# A minibinder for a Marinimicrobia thioesterase

The surface covered here belongs to a thioesterase from a Marinimicrobia bacterium. It brings together strands, loops and helices from both ends of the sequence, mixing hydrophobic and charged side chains. The binder has 88 residues. All structures and binding effects below come from a prediction model, not from experiments.

Target sequence: MIQFCFMIHPGFNFKISSILNHKDLRKEDFEFISSIDTRWRDMDAIQHVNNATILSYYETVRVEFLGRLGFSLVKRQSNGVILASMQIDYFSQISHPSKIHVGCRITRIGTKSFDLCSALFSELSEYPISAGKFVLVTFDYINQKTIPISKSIKDSYLPFID

Starting binder: MIVELRTSDGEQVPVDLDRRTDRYERIVAALRRDAPDAEASLRAAYDAFVDAFENATTDDERLEAVKSLIRALRRAQVIWLQARRRRQ

Here is the predicted structure of the unmutated complex.
Amino acid sequence: MIQFCFMIHPGFNFKISSILNHKDLRKEDFEFISSIDTRWRDMDAIQHVNNATILSYYETVRVEFLGRLGFSLVKRQSNGVILASMQIDYFSQISHPSKIHVGCRITRIGTKSFDLCSALFSELSEYPISAGKFVLVTFDYINQKTIPISKSIKDSYLPFID
Amino acid sequence: MIVELRTSDGEQVPVDLDRRTDRYERIVAALRRDAPDAEASLRAAYDAFVDAFENATTDDERLEAVKSLIRALRRAQVIWLQARRRRQ
């Protein structure tokens, strides 16, 4: 089922504007970029970094980015974040060794939620390996309730120009 | 002015050229104060867009020119934000 769904996803190219979609993202679209070096163990049996590992690259950089904004995703705190949903497009395969650059950009703000656009790039191409939209909810783990969007998130907000 | 572009795969794409020109003018004005080197680069990208759009012979080429302009505008916005933060 899941494997078959991946083979029939021509329409998963999420638009980031009226004209452009995730495959049109470039490193220069991101103010925040961080790097990860792959490891041999990141590859699956067919010698490519598997999709589950790619999610961990997204998460590692997302934790760093949100940490700079005053959030902790490694401890239960009053200033926390929950990942509510994600949409991810995979455009190409990568293998070890590679240096992966991951960008993060806040593109939508609601009352207690925000959208993070993130994309992965290698040294070999200007085109992304993968890109996605991650819906995050600000959450107080101590009091078990959602909280309003912080000033640091509002100051980082940079919607895509259409 | 909204231009309907028909791609080779049959998709009709409406493009609002006035909106893009307005975005360009606002970003150029912002860069002039905070990032003048980036202003020059964006002006060059806009001139290249006008030339590519006007000389295009297919709607696919026109669409690619518009995409290139949007990318340049987005890059300029990021540079402007970075320049503002360094001053604060």

Each mutant is made from, and compared with, the best design so far. Residues belong to the binder unless assigned to the target.

## Glutamate 11 to serine, valine 15 to alanine, arginine 75 to methionine

What follows from shortening two side chains in strand 2 and removing a charge from helix 3?

Result: The modelled interaction gets weaker. Neither the start nor this mutant can be placed reliably on the target, so contacts offer no explanation. The start is kept.

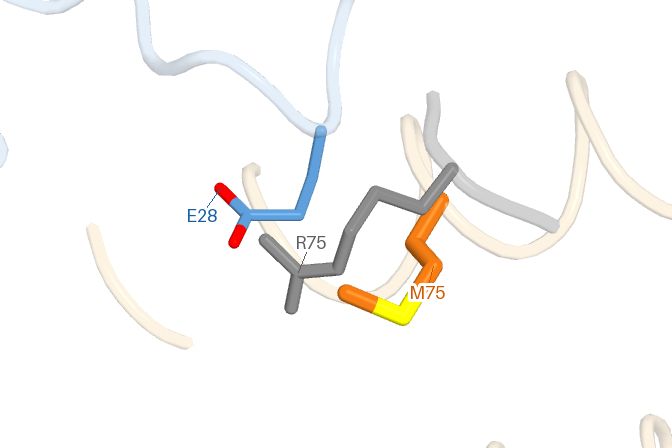
Arginine 75 to methionine near target Glu28, with the old binder laid onto the new pose; the old side chain is gray, the new one orange and the target blue. Only one of the repeated predictions is pictured each time, with dashes for its possible hydrogen bonds; the text counts only contacts that most of the models share.

## Valine 13 to proline, arginine 19 to glutamine, glutamine 77 to alanine

How does the binder respond to substitutions in strand 2, helix 1 and helix 3?

Result: They are predicted to impair binding and are dropped. Placement remains uncertain. Proline lacks a backbone NH and may disturb the strand, though its effect is not isolated.

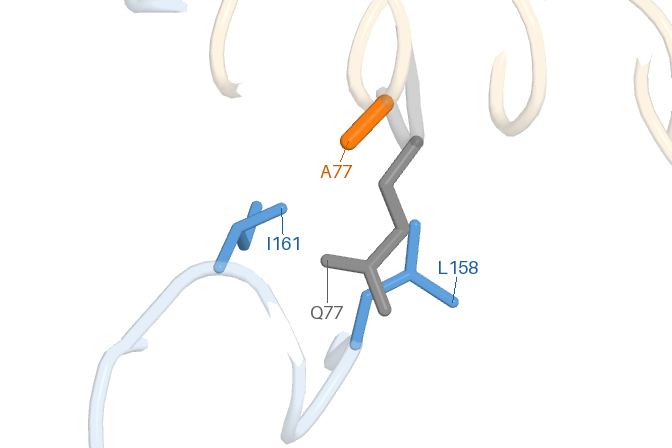
Glutamine 77 to alanine near target Leu158 and Ile161, with the old binder overlaid on the new pose.

## Arginine 19 to glutamine

What does this helix 1 substitution do alone?

Result: Predicted binding is about the same, still without a dependable pose, and the start stays. The previous loss therefore probably involves Pro13, Ala77 or the combination.

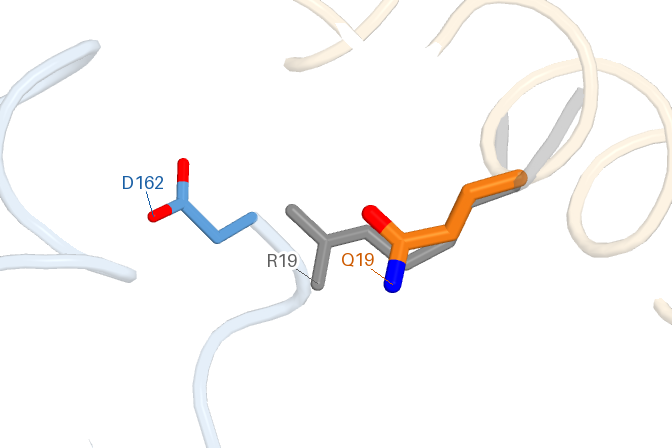
Arginine 19 to glutamine near target Asp162, with the old binder overlaid on the new pose.

## Isoleucine 70 to glutamine, glutamine 82 to asparagine, arginine 85 to methionine

How do these substitutions along helix 3 fare?

Result: The modelled interaction weakens, so they are discarded. The helix trades a hydrophobic residue for a polar one, shortens an amide and loses a charge, but no trustworthy pose shows which matters.

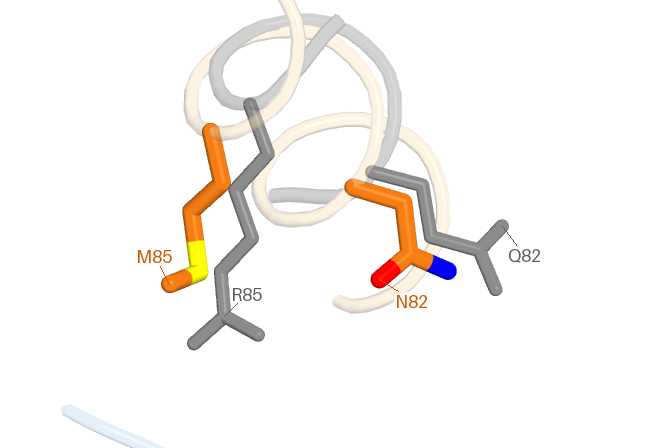
Arginine 85 to methionine and glutamine 82 to asparagine, with the old binder overlaid on the new pose and no target residue close enough to draw.

## Isoleucine 27 to leucine

What happens when a side chain in helix 1 branches one carbon farther out?

Result: The modelled interaction gets stronger, making this the best design so far. The binder now has a credible pose, in which Leu27 only grazes target Ile161. So light a contact explains little; leucine, which favors helices more than isoleucine does, may instead settle the binder's fold.

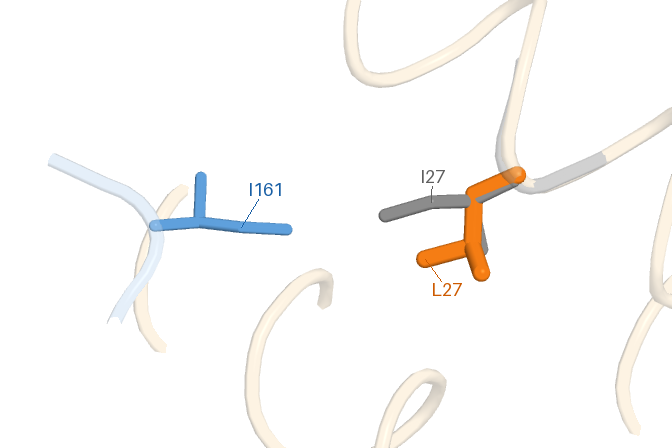
Isoleucine 27 to leucine near target Ile161, with the old binder overlaid on the new pose.

## Proline 14 to threonine, glutamine 82 to histidine, arginine 86 to alanine

What comes of altering strand 2 and the far end of helix 3?

Result: Predicted binding improves, and all three are carried forward. Gln82 rests against target Glu31; His82 does too, and adds a hydrogen bond to its backbone. Thr14 brushes target Ile19 as proline does, and neither residue at 86 makes steady contact.

The pose shifts, bringing Val15 against target Ile19, while Gln77 loses its packing with target Leu158 and Arg85 with target Glu31. The new hydrogen bond is a plausible contributor, but cannot take sole credit.

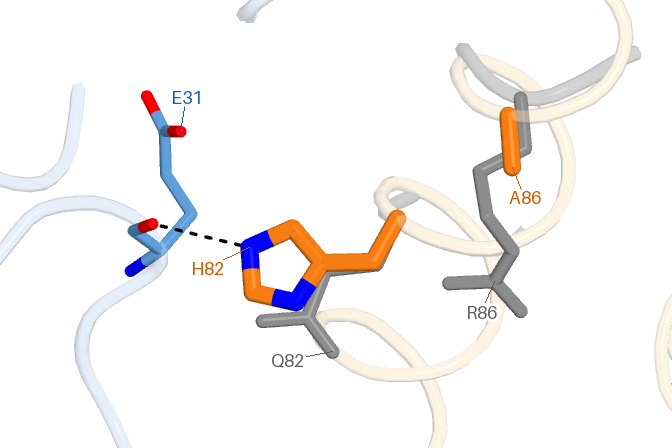
Glutamine 82 to histidine and arginine 86 to alanine, with target Glu31.

## Arginine 71 to aspartate, leucine 73 to methionine, valine 78 to arginine

What is the effect of rearranging charge in the middle of helix 3?

Result: The modelled interaction becomes far weaker, no reliable pose survives, and the mutant is dropped. Before substitution, Arg71 lies against target Leu20 and forms a salt bridge with target Asp24, which aspartate would probably repel. Val78 fits against target Phe30 and Glu31, where arginine may be too bulky. Leu73 meets target Ile161, and methionine keeps that position hydrophobic.

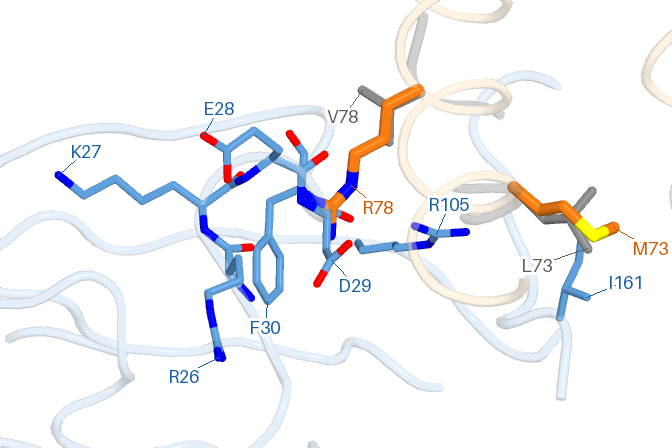
Valine 78 to arginine and leucine 73 to methionine, laid onto the earlier pose near target Glu28, Asp29, Phe30, Arg105 and Ile161.

## Valine 13 to glycine, arginine 75 to aspartate

How does removing a strand 2 side chain combine with reversing a helix 3 charge?

Result: The pair is predicted to impair binding severely and is not kept. Val13 lightly touches target Ile19 and Arg75 leans on target Glu28, whereas the mutant has no dependable placement. Aspartate would put like charges together, and glycine may loosen the strand.

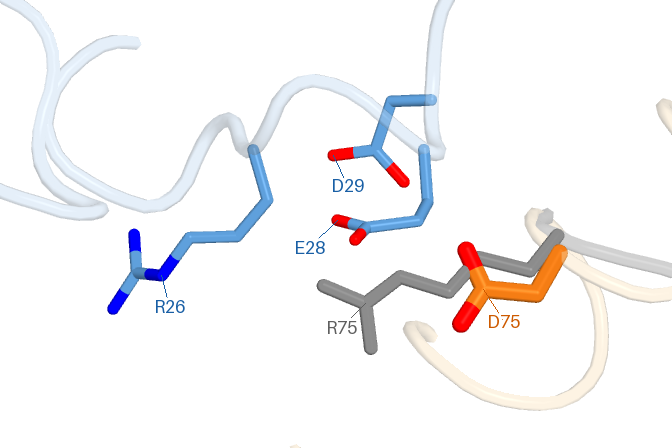
Arginine 75 to aspartate, laid onto the earlier pose near target Arg26, Glu28 and Asp29.

## Arginine 20 to phenylalanine, aspartate 37 to glutamate, leucine 73 to methionine

What does a substitution in each helix bring?

Result: A stronger modelled interaction, and all three are adopted. Arg20 contacts target Asp162 and hydrogen-bonds to its backbone; Phe20 gives this up for a glancing contact with target Ile161. Met73 meets that isoleucine as leucine does, Arg23 loses its packing there, and position 37 has no steady contact either way.

These contacts do not clearly explain the gain. Methionine's acceptance does suggest that Asp71 or Arg78 drove the earlier loss in their shared mutant.

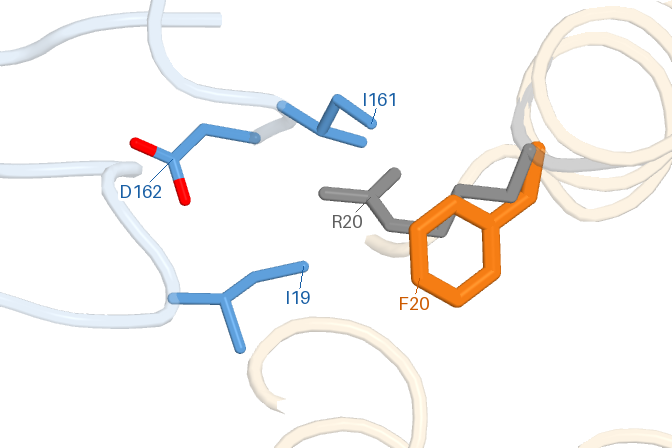
Arginine 20 to phenylalanine, with target Ile19, Ile161 and Asp162.

## Valine 15 to alanine, arginine 75 to valine, arginine 85 to phenylalanine

What if strand 2 is trimmed and two helix 3 arginines become hydrophobic?

Result: Predicted binding falls sharply, the pose becomes uncertain, and the substitutions are rejected. In the best design so far, Arg85 forms a salt bridge with target Glu31 and a hydrogen bond to target Ser156, neither available to phenylalanine. Arg75 adjoins target Glu28 and Val15 skims target Ile19. Losing two positive charges beside acidic residues is a likely cost.

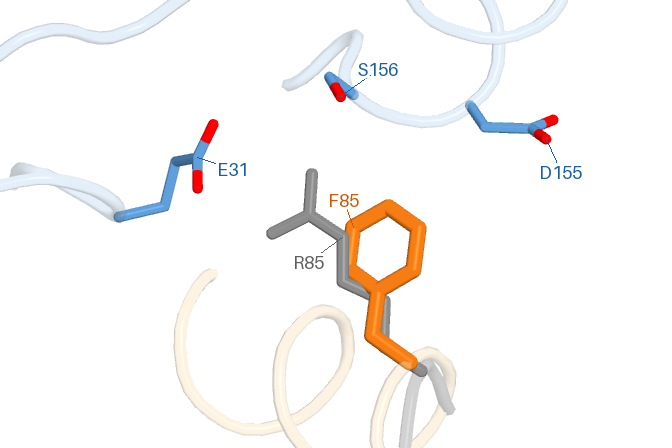
Arginine 85 to phenylalanine, laid onto the earlier pose near target Glu31, Asp155 and Ser156.

## Phenylalanine 20 to isoleucine, isoleucine 70 to glutamate, arginine 75 to asparagine

How does replacing the helix 1 ring work alongside two polar substitutions in helix 3?

Result: The modelled interaction is much weaker, with no credible pose, and the mutant is set aside. Ile70 sits against target Ile19 and Leu20, a hydrophobic setting that probably disfavors glutamate. Asparagine removes the positive charge beside target Glu28, and isoleucine replaces a ring that only grazes target Ile161. Their separate costs are unknown.

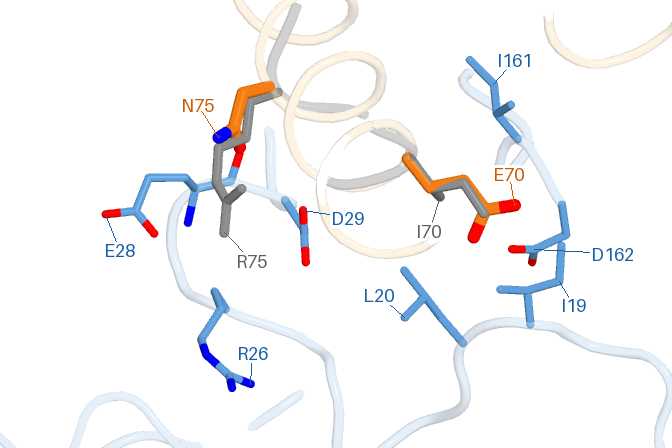
Arginine 75 to asparagine and isoleucine 70 to glutamate, laid onto the earlier pose near target Ile19, Leu20, Glu28 and Ile161.

## Arginine 19 to lysine, arginine 23 to leucine, methionine 73 to phenylalanine

What follows from exchanging two helix 1 arginines and adding a ring to helix 3?

Result: These are predicted to impair binding and are left behind. The pose shifts: Arg19 brushes target Asp162, but Lys19 brushes target Phe14 and Lys15. Leu23 settles against target Phe14 and Ile161, replacing arginine's faint contacts with target Ile161 and Asp162.

Phe73 retains the contact with target Ile161, which Ile70 now also reaches, and Val13 presses against target Ile19. The added hydrophobic contact does not explain the loss; leaving target Asp162 might.

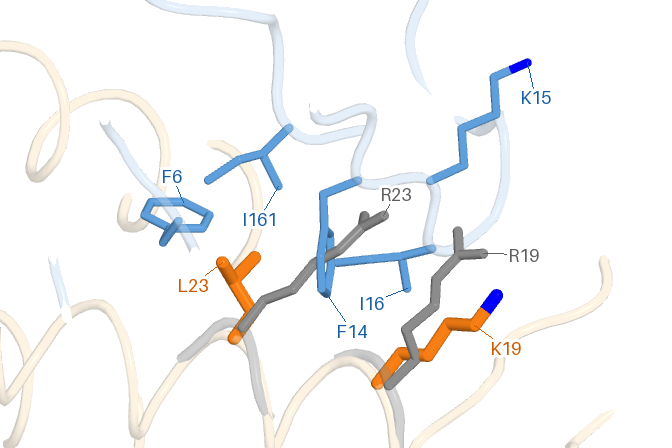
Arginine 23 to leucine and arginine 19 to lysine near target Phe14, Lys15 and Ile161, with the old binder overlaid on the new pose.

## Lysine 67 to arginine, isoleucine 70 to histidine

How do substitutions one turn apart in helix 3 perform?

Result: The modelled interaction strengthens, and both are retained. Lys67 and Ile70 each rest on target Ile19 and Leu20. Arg67 instead hydrogen-bonds to the backbone of target Ile19. His70 keeps isoleucine's contacts, reaches target Ile161 and hydrogen-bonds to its backbone.

Val13 also gains packing with target Ile19 and Arg23 with target Ile161, which Gln77 leaves. Histidine may suit this site because its ring can both pack and hydrogen-bond, though Arg67 may share the credit.

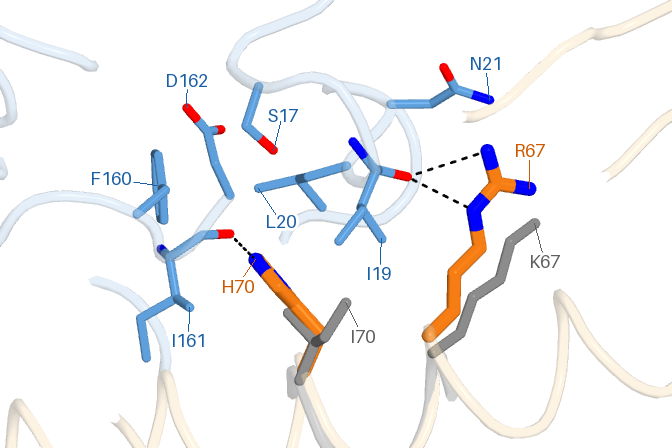
Isoleucine 70 to histidine and lysine 67 to arginine, with target Ile19, Leu20, Phe160 and Ile161.

## Glutamate 4 to proline, aspartate 9 to serine, arginine 84 to lysine

What do substitutions in strand 1, the following loop and helix 3 produce?

Result: They are predicted to improve binding and join the best design so far. Positions 4 and 9 have no steady target contact before or after. Lys84 only grazes target Asp155, losing arginine's hydrogen bond to its backbone, and Arg74 leaves target Leu20.

However, Glu11 now lies against target Ser17, and Gln12 forms backbone-to-backbone hydrogen bonds with target Lys15 and Ser17. The benefit may be indirect, with strand 2 better positioned to pair with the target's strand.

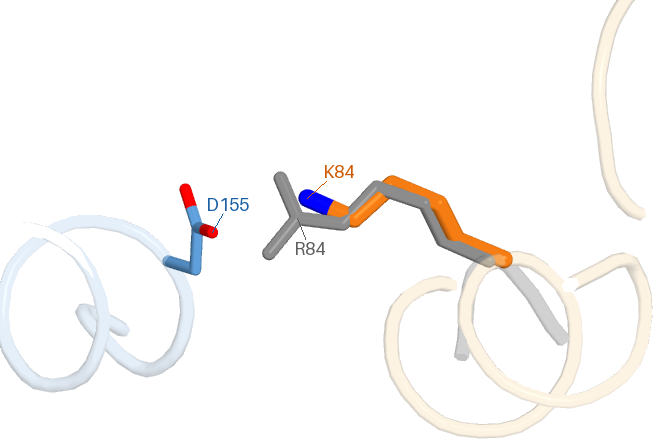
Arginine 84 to lysine near target Asp155, with the old binder overlaid on the new pose.

## Valine 3 to isoleucine, phenylalanine 53 to methionine, arginine 62 to methionine

What happens with substitutions in strand 1, helix 2 and helix 3?

Result: Predicted binding declines, so none is kept. These positions make no steady target contact in either design, leaving the loss unexplained by the interface. The binder's own packing may be affected.

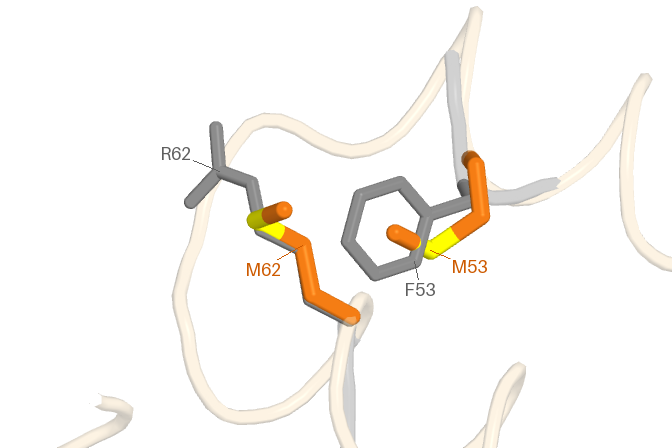
Phenylalanine 53 to methionine and arginine 62 to methionine, with the old binder overlaid on the new pose and no target residue close enough to draw.

## Proline 4 to glutamate, arginine 6 to threonine, phenylalanine 20 to lysine

How do two strand 1 substitutions combine with a new charge in helix 1?

Result: The modelled interaction gets weaker, and the mutant is discarded. Phe20 by now nestles against target Ile19 and Ile161, whereas Lys20 merely brushes target Ile19 and Asp162. Positions 4 and 6 stay out of steady contact.

Gln77 regains target Ile161, but Gln12 loses its backbone pairing and Val13 leaves target Ser17. That pairing arrives and departs with Pro4, which suggests a link without isolating it.

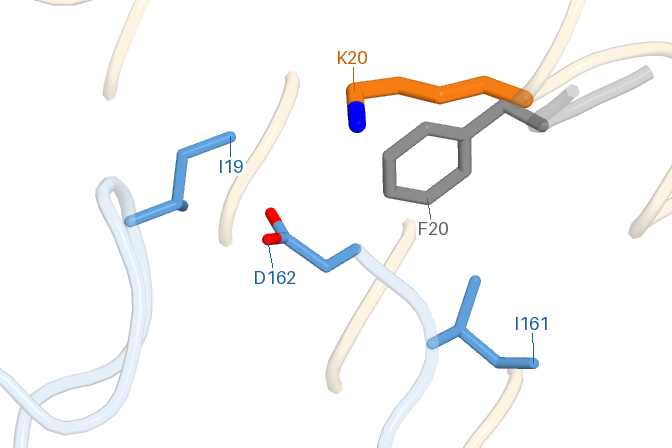
Phenylalanine 20 to lysine, with target Ile19, Ile161 and Asp162.

## What this target wants from a binder

The best design overall is the mutant that introduces Pro4, Ser9 and Lys84. Its predicted binding is far better than the start's, and its interface is modelled with confidence.

Final binder: MIVPLRTSSGEQVTVDLDRFTDRYERLVAALRRDAPEAEASLRAAYDAFVDAFENATTDDERLEAVRSLHRAMRRAQVIWLHAKRARQ

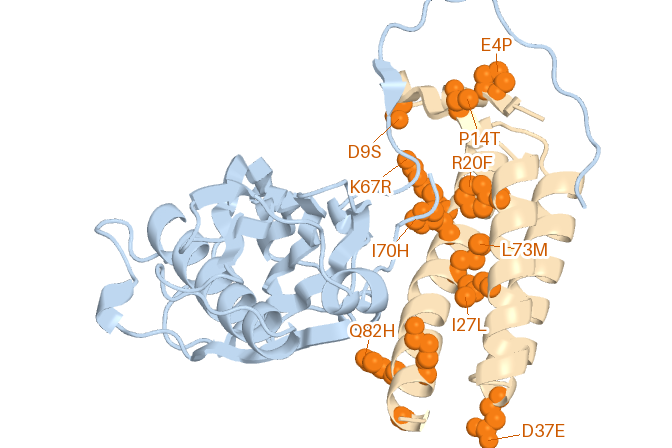
The final complex, with the target pale blue, the binder pale orange and side chains that differ from the start as orange spheres.

The predictions favor hydrophobic cover for target Ile19 and Ile161, supplied by Val13, Val15, Phe20, Val66 and Met73, with Leu27 helping to establish a pose. Trp80 and Leu81 cover target Leu158, and compact Val78 meets target Phe30.

They also favor hydrogen bonds to the target's backbone: strand pairing through Gln12, and polar side chains at Arg67, His70, Gln77 and His82. Arginines suit the acidic residues, with Arg19, Arg74 and Arg85 forming salt bridges to target Asp162, Asp29 and Glu31 respectively, and Arg75 lying beside target Glu28.

The predictions disfavor acids at 70, 71 and 75, removing the charge at 75 or 85, arginine at 78, lysine at 20, and proline or glycine at 13. Each appears only alongside other substitutions, so these warnings remain inferences.